Biochemist: Which surface of the target, GTP cyclohydrolase 1 from Pseudomonadota, does this nanobody cover?

Structural biologist: A patch of helices and adjoining loops, with acidic, basic and aromatic side chains. All structures here are predicted, and the outcomes come from scoring their interfaces rather than from measurement.

Biochemist: The target sequence is: MATSTRSRRPTRAQAEDAVRVLLRWIGDDATRPGLRKTPARVVGSLDDWFSGYGVDPYEILGGSFQQVGHYRRLVTLRDIDFESHCEHHMAPMIGRIHLAYLPDRRLAGISKLVRVVEAYTRRLQVQERLTAEIARCINDVLEPRGVAVMVEAQHQCMTTRGVHRANVRMVTTEMLGVFQDDDRFRGEFLAAAGR

The starting binder, numbered sequentially rather than by an antibody scheme, is: QVQLQESGGGLVEAGGSLRLSCLGSGLTYRLSGVGWFRQAPGKEREFVASIELILGITNYADSVKGRFTISRDNAKNTVYLQMSSLKPEDTAVYYCAGDLNGRWSVWGQGTQVTVSS

A model of the two together, with the target as the first chain:
């Protein structure tokens, strides 16, 4: 590669300057006392909100899992609170994720599953893609008999396009294996997710 | 673990068409997207087009919009770049790239496209 994309990453100072430009664009004065620290705070928040870039969720799960000989019961994690941002306007997407899998040979620690969710949610996202990516990662690495993922979230861009509607939420699901093929497993997952 | 292989380059007259192919092998299910980039001699590599593999969202550089079309065939693990109304300025080595974890981190070796006047 003759040209590295790494050499083109902005510095922190450049990122803060871009925030100052946006403050002037919206019609405010970036030098007033209330906004003096805003560029640094915004850039710091972006670091936190988008910490999933460059993280490999496949390594998170693949680095350690336990083989189980006889555990054949549904593993369900529900009410995983998440915050993400819609790639259309970088607007907040806030909600809950529920997931389940039926193990075959591999069982992941609960903290590893949450870290996979966080790796995908801490990126610019589309809710349907987020749902599919989590399910696909769990399916590929743990090779379970099935995976189910449900994401329910409020989208700020829908809220700000008209009258404020804080109660509207979008629900997306991804069902693989036994959850796709057998209504009993699908029903068990939906009941566990409070449906 | 993911490998990408371009094909379909060659020599074509201005105004002509070519279709480039990007064949994926290995753990291709890990890719979130595929993009085409190009590099002319003495120039920096530039973005041409991309397709997001879950929702099918496409993006194009302004210089090729309306002339190039990116598409995919999931059954064949292949992404295509249909190039039409080719200009001498389109002459370059074309690279296929894969988006892993939000970054263009998998690259093919490139295929030469030459557009004669």
């Amino acid at each position: 590669m003759a040209t590295s994309t790494r050499s083109r990453r902005p510095t922190r100072a450049q990122a803060e300057d871009a925030v100052r430009v946006l403050l002037r664009w919206i019609g405010d004065d970036a030098t007033r006392p209330g906004l003096r620290k805003t560029p640094a705070r915004v850039v710091g928040s972006l670091d936190d909100w988008f910490s999933g870039y460059g993280v490999d969720p496949y390594e998170i799960l693949g680095g350690s899992f336990q083989q189980v000989g006889h555990y054949r019961r549904l593993v369900t994690l529900r009410d995983i609170d998440f915050e993400s941002h819609c790639e259309h306007h970088m607007a907040p997407m806030i909600g809950r994720i529920h997931l389940a899998y039926l193990p075959d040979r591999r069982l992941a620690g609960i903290s590893k599953l949450v870290r996979v969710v966080e790796a995908y949610t801490r990126r610019l996202q589309v809710q349907e893609r987020l749902t599919a990516e989590i399910a696909r990662c769990i399916n590929d690495v743990l090779e379970p008999r099935g995976v189910a993922v449900m994401v329910e979230a409020q989208h700020q861009c829908m809220t700000t396009r008209g009258v404020h509607r804080a109660n509207v939420r979008m629900v997306t699901t991804e069902m693989l294996g036994v959850f796709q093929d057998d209504d009993r497993f699908r029903g068990e997952f939906l009941a566990a997710a409070g449906r | 673990q993911v490998q990408l292989q371009e094909s379909g380059g060659g020599l074509v007259e201005a105004g002509g068409s070519l279709r480039l192919s990007c064949l994926g092998s290995g753990l291709t299910y890990r890719l979130s997207g595929v993009g085409w980039f190009r590099q002319a001699p003495g120039k920096e590599r530039e973005f041409v087009a991309s397709i997001e593999l879950i929702l099918g969202i496409t993006n194009y550089a302004d210089s090729v919009k309306g002339r190039f079309t990116i598409s995919r065939d999931n059954a064949k693990n292949t992404v295509y770049l249909q190039m039409s109304s080719l200009k001498p300025e389109d002459t370059a080595v074309y690279y296929c790239a894969g988006d892993l974890n939000g970054r263009w981190s998998v690259w093919g070796q490139g295929t030469q496209v030459t557009v004669s006047s």

What happens with p.Glu52Gln in its CDR2 and p.Asn101Glu in CDR3?

Structural biologist: Predicted affinity is lower. The model places neither the starting binder nor this variant with confidence, so contacts cannot explain the difference.

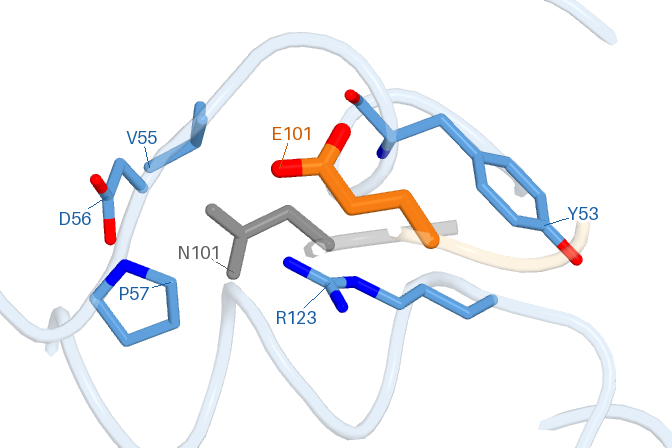
Mutation p.Asn101Glu near target Asp56 and Arg123, with the old side chain gray, the new one orange and target residues blue. Dashes in these pictures mark polar contacts in a single prediction; the description keeps to bonds found in a majority of the models.

Biochemist: What about p.Tyr29Arg in CDR1 with p.Ile54Asp in CDR2?

Structural biologist: This variant is less likely to bind than the start, by the model. Charges replace largely hydrophobic side chains, but there is no reliable pose to interpret.

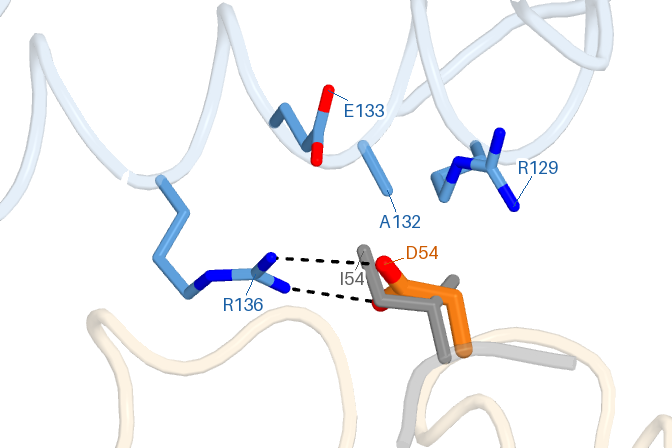
Mutation p.Ile54Asp with target Arg129, Ala132, Glu133 and Arg136.

Biochemist: And p.Arg30Thr in CDR1 with p.Leu55Gln in CDR2?

Structural biologist: Predicted affinity decreases from the start, and the placement remains uncertain.

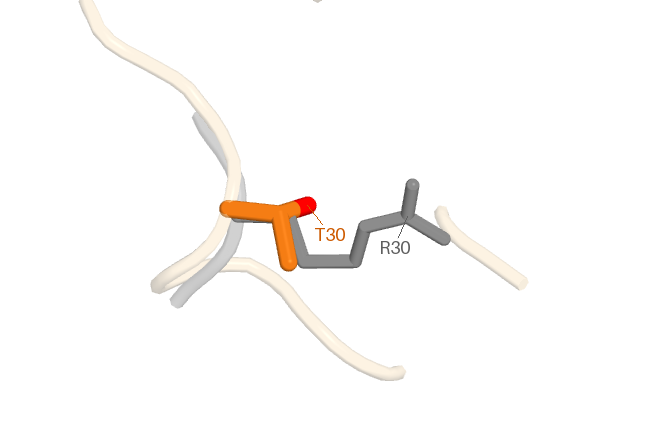
Mutation p.Arg30Thr, with the old binder laid onto the new pose and no target residue close enough to draw.

Biochemist: How do p.Arg30Tyr and p.Asn101Trp fare?

Structural biologist: Predicted affinity is lower with these aromatics, again without a dependable pose. The start remains the best design so far.

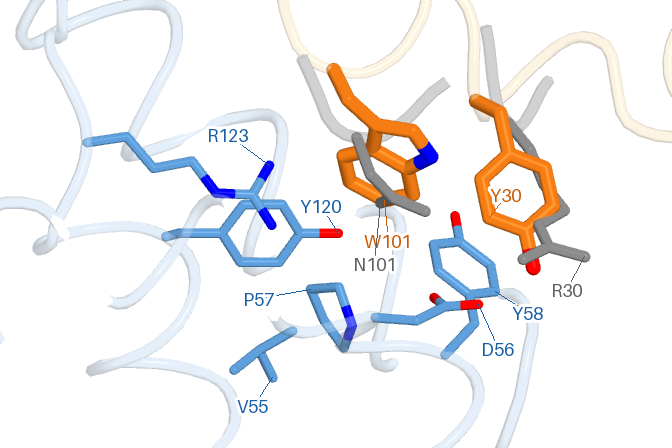
Mutations p.Arg30Tyr and p.Asn101Trp near target Asp56, Tyr58 and Arg123.

Biochemist: What about p.Leu53Phe in CDR2 with p.Gly102Arg in CDR3?

Structural biologist: Predicted affinity increases greatly, and both mutations are carried forward. A confident pose appears. Where glycine had no side chain, binder Arg102 lies against target Tyr53 and Arg123, hydrogen-bonds to the target's Leu124 backbone and forms a salt bridge with its Glu133, despite the nearby positive charges of target Arg123 and Arg129. Binder Phe53 only grazes target Arg136. Arginine looks the likelier cause, though the mutations come together.

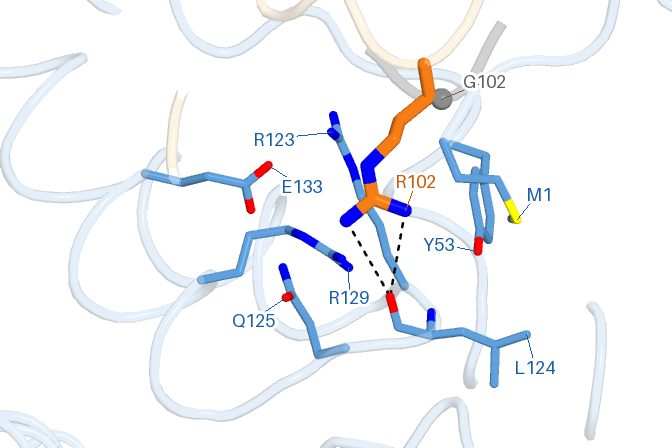
Mutation p.Gly102Arg with target Tyr53, Arg123, Leu124, Arg129 and Glu133.

Biochemist: On that background, what do p.Arg30Leu and p.Ile54Asp do?

Structural biologist: Predicted affinity is much lower, and the pose becomes uncertain. Binder Arg30 had paired with target Asp56 and Glu59 and rested on target Tyr58, while binder Ile54 lay against target Glu133 and Arg136. Leucine cannot form salt bridges, and aspartate would bring negative charge near that glutamate. Either could be responsible.

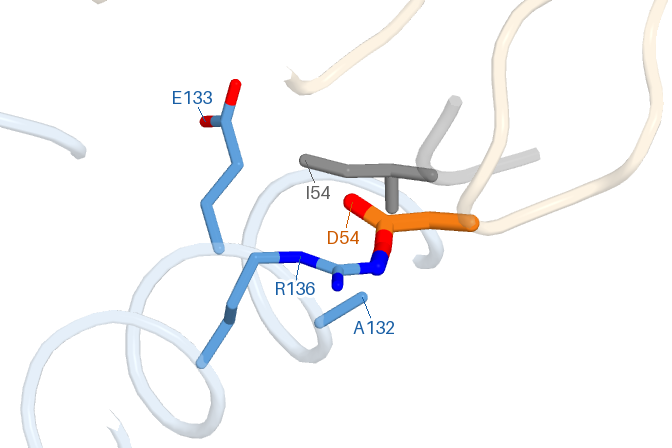
Mutation p.Ile54Asp with target Ala132, Glu133 and Arg136.

Biochemist: And p.Tyr29Ile with p.Ser32Tyr, both in CDR1?

Structural biologist: By the model, this variant is far less likely to bind, and it has no trustworthy pose. The binder's Tyr29 had packed against target Tyr58 and Asp140, whereas its Ser32 made no consistent contact. Losing one ring or making room for another may disturb the fit.

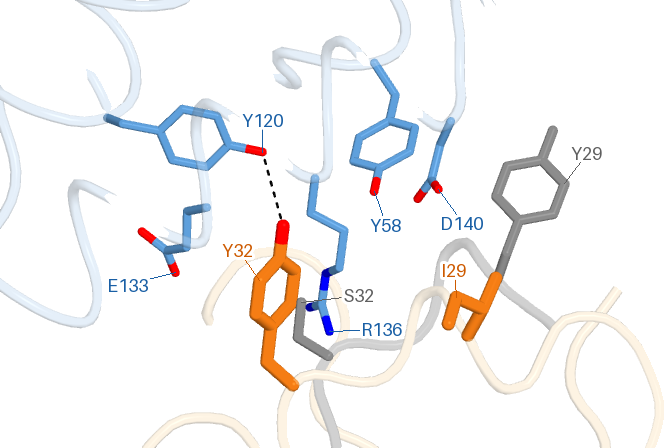
Mutations p.Tyr29Ile and p.Ser32Tyr near target Tyr58, Glu133, Arg136 and Asp140.

Biochemist: What about p.Glu52Asp with p.Ile57Thr, both in CDR2?

Structural biologist: Predicted affinity is higher, making this the best design so far. Both old side chains merely brushed target Arg129. Binder Asp52 now forms a salt bridge with it, Thr57 makes no lasting contact, and binder Tyr29 gains a backbone hydrogen bond to target Arg136. The shorter acid may position its charge better, although neither mutation is tested alone.

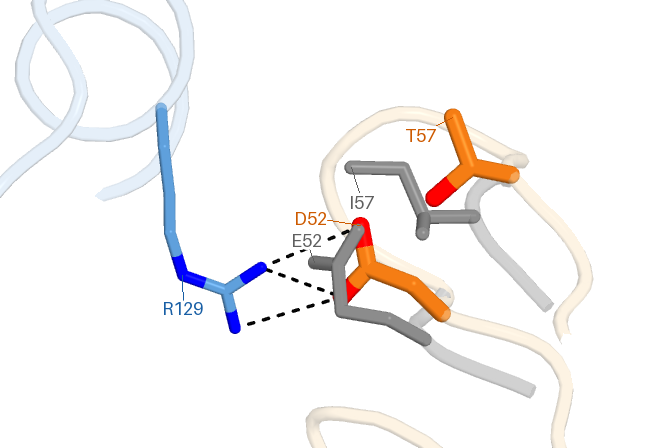
Mutations p.Glu52Asp and p.Ile57Thr with target Arg129.

Biochemist: How about p.Arg30Leu with p.Leu31Phe in CDR1?

Structural biologist: Predicted affinity decreases sharply. The pose shifts, and binder Leu30 only skims target Arg136, giving up arginine's contacts with target Asp56, Tyr58 and Glu59. Binder Tyr29 also leaves target Tyr58 and Asp140. The binder's Phe31 keeps leucine's backbone hydrogen bond to target Arg136 and its Thr28 gains one, apparently too little compensation.

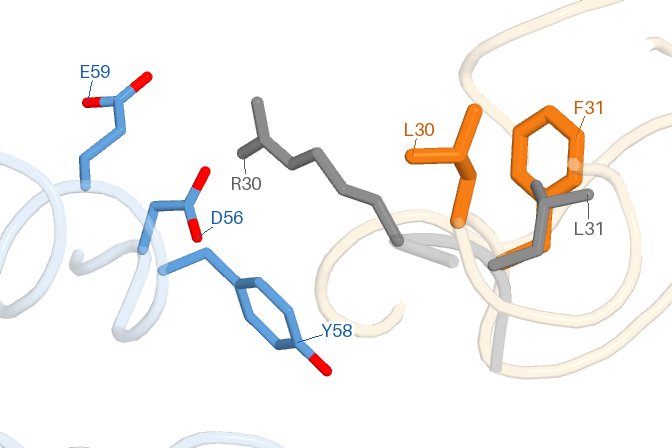
Mutations p.Arg30Leu and p.Leu31Phe with target Asp56, Tyr58 and Glu59.

Biochemist: And p.Arg30Thr alone?

Structural biologist: Predicted affinity is lower than for the best design so far. Threonine still touches target Tyr58 but loses the salt bridges to target Asp56 and Glu59. This single mutation suggests that a long, positive side chain suits that acidic patch better than packing alone.

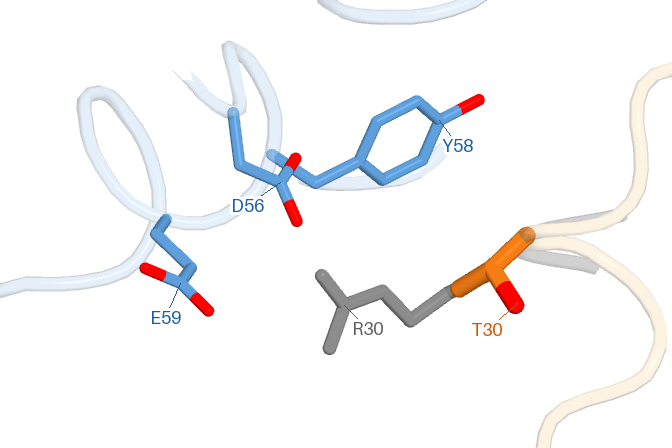
Mutation p.Arg30Thr with target Asp56, Tyr58 and Glu59.

Biochemist: What does p.Ser32Tyr do by itself?

Structural biologist: The binder becomes much less likely to bind, by the model. Serine only grazed target Arg129 and Arg136; tyrosine presses against them and Glu133, and the pose moves. Binder Tyr29 and Arg30 gain polar contacts with target Asp140, and binder Ile54 meets target Glu128. However, Tyr29 leaves target Tyr58, Arg30 loses its salt bridge to target Asp56, and binder Asp52 loses its own to target Arg129. The ring seems too bulky for the original arrangement.

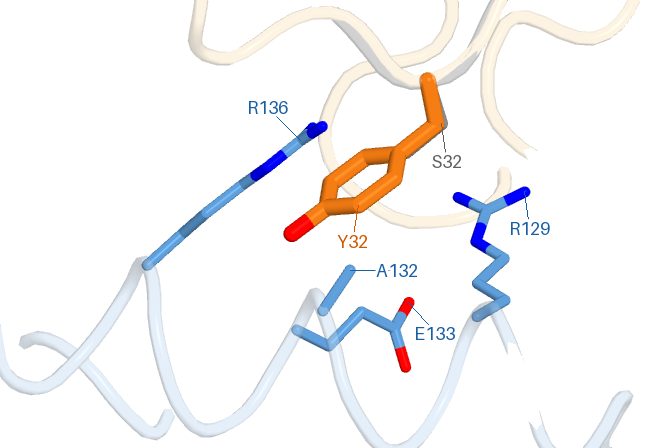
Mutation p.Ser32Tyr, with the old binder laid onto the new pose, near target Arg129, Glu133 and Arg136.

Biochemist: What about p.Asp52Trp with p.Arg102Ser?

Structural biologist: Predicted affinity is far lower, and the model cannot settle on a pose. These mutations remove the charges that paired with target Arg129 and Glu133, along with the side chain that reached the target's Leu124 backbone. Their separate costs are unknown.

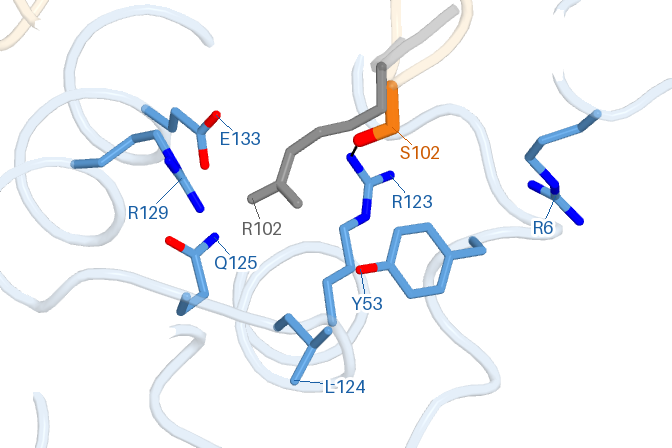
Mutation p.Arg102Ser with target Arg123, Leu124, Arg129 and Glu133.

Biochemist: And p.Leu100Ile in CDR3?

Structural biologist: Predicted affinity increases, and this becomes the best design so far. Neither side chain consistently touches the target, so contacts do not explain the gain. Isoleucine's branching near the backbone might influence the loop's shape, but that is conjecture.

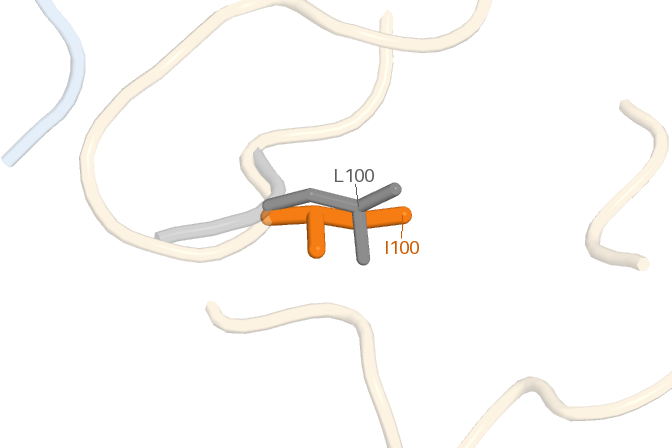
Mutation p.Leu100Ile, with no target residue close enough to draw.

Biochemist: What happens next door, with p.Asn101Lys?

Structural biologist: There is a large decrease in predicted affinity. Asparagine hydrogen-bonded to the target's Val55 backbone and Arg123 while resting against its Asp56; lysine keeps only the packing. Binder Arg30 also leaves target Tyr58, and binder Arg72 comes near the like-charged target Arg136. An amide can both donate and accept hydrogen bonds, which probably suits this spot better than a long, positive donor.

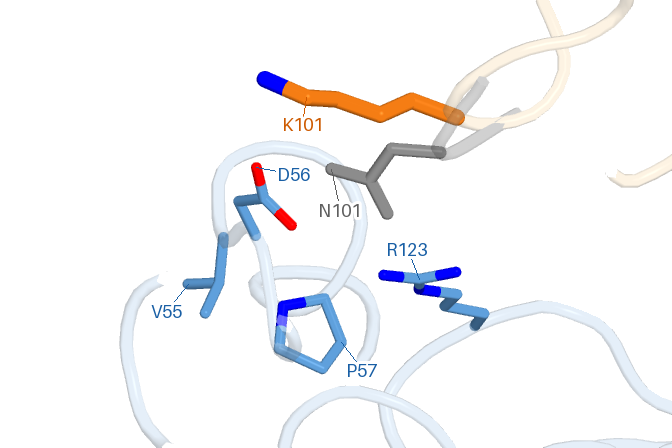
Mutation p.Asn101Lys with target Val55, Asp56, Pro57 and Arg123.

Biochemist: And p.Arg30Tyr with p.Asn101His?

Structural biologist: Predicted affinity is much lower. Binder Tyr30 retains the packing on target Tyr58 but has no salt bridge to target Asp56. Binder His101 lies against that aspartate and hydrogen-bonds to it, yet loses asparagine's bonds to target Val55 and Arg123. Both losses plausibly contribute.

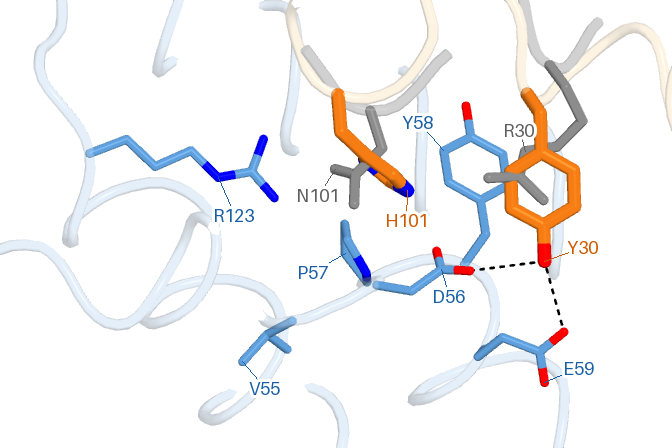
Mutations p.Arg30Tyr and p.Asn101His near target Val55, Asp56, Tyr58 and Arg123.

Biochemist: How do p.Phe53Tyr and p.Arg102Phe fare?

Structural biologist: The model rates this variant less likely to bind. Binder residue 53 only brushes target Arg136 with either ring. Binder Phe102 packs against target Tyr53 and Arg123 and removes the clustering of positive charge, but forfeits the bonds to target Glu133 and the Leu124 backbone. Those polar contacts may outweigh the repulsion, though the accompanying mutation could matter too.

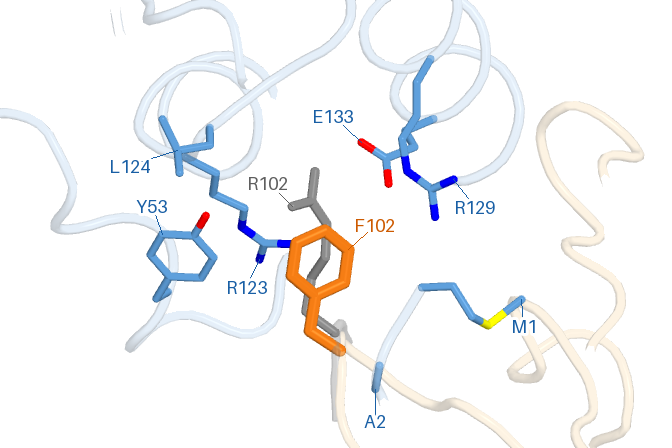
Mutation p.Arg102Phe with target Tyr53, Arg123, Leu124, Arg129 and Glu133.

Biochemist: What about p.Leu31Ile with p.Leu55Lys?

Structural biologist: Predicted affinity decreases markedly. Binder Ile31 preserves the backbone hydrogen bond to target Arg136. Binder Leu55 had rested against target Glu128 and Arg129, whereas lysine hardly reaches Glu128, and binder Ile54 loses its packing on target Arg136. The hydrocarbon portions of these charged target residues may prefer a hydrophobic partner, though p.Leu31Ile could share the cost.

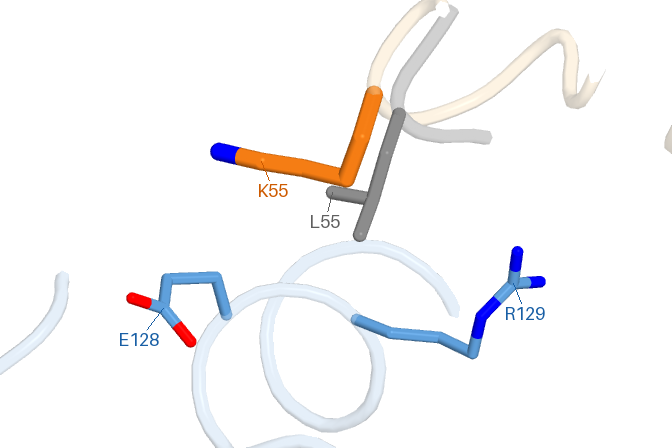
Mutation p.Leu55Lys with target Glu128 and Arg129.

Biochemist: Which design is best overall?

Structural biologist: The one carrying p.Glu52Asp, p.Leu53Phe, p.Ile57Thr, p.Leu100Ile and p.Gly102Arg. It has a confident interface and far higher predicted affinity than the start. Its sequence is: QVQLQESGGGLVEAGGSLRLSCLGSGLTYRLSGVGWFRQAPGKEREFVASIDFILGTTNYADSVKGRFTISRDNAKNTVYLQMSSLKPEDTAVYYCAGDINRRWSVWGQGTQVTVSS

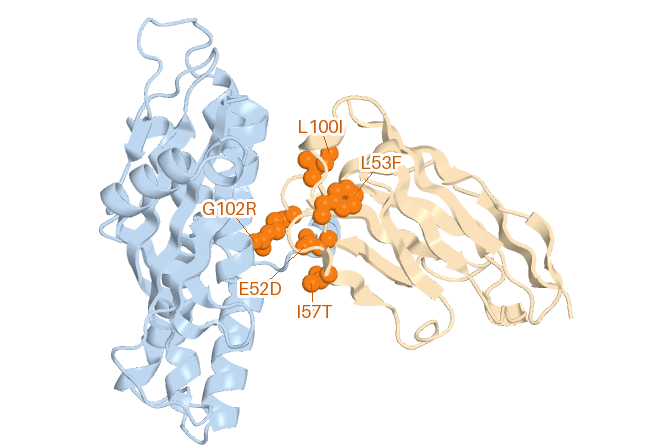
The final complex, with the target pale blue, the binder pale orange and side chains differing from the start as orange spheres.

Biochemist: So what does this target want from a binder?

Structural biologist: The predictions favor well-placed polar partners: binder Arg30 for target Asp56, Asp52 for target Arg129, Arg102 for target Glu133 and the Leu124 backbone, and Asn101 for target Arg123 and the Val55 backbone. Alongside these, the binder's Tyr29 ring covers target Tyr58 and Asp140, its hydrophobic Ile54 and Leu55 lie along the target helix from Glu128 to Arg136, and its backbone at 29 and 31 hydrogen-bonds to target Arg136. Isoleucine is preferred to leucine at binder position 100, for reasons the contacts leave open.

Single mutations argue against bulk at binder position 32, lysine at 101 and giving up the arginine at 30. Paired mutations caution, less conclusively, against charges at 54 and 55 or replacing Tyr29, Asp52 or Arg102.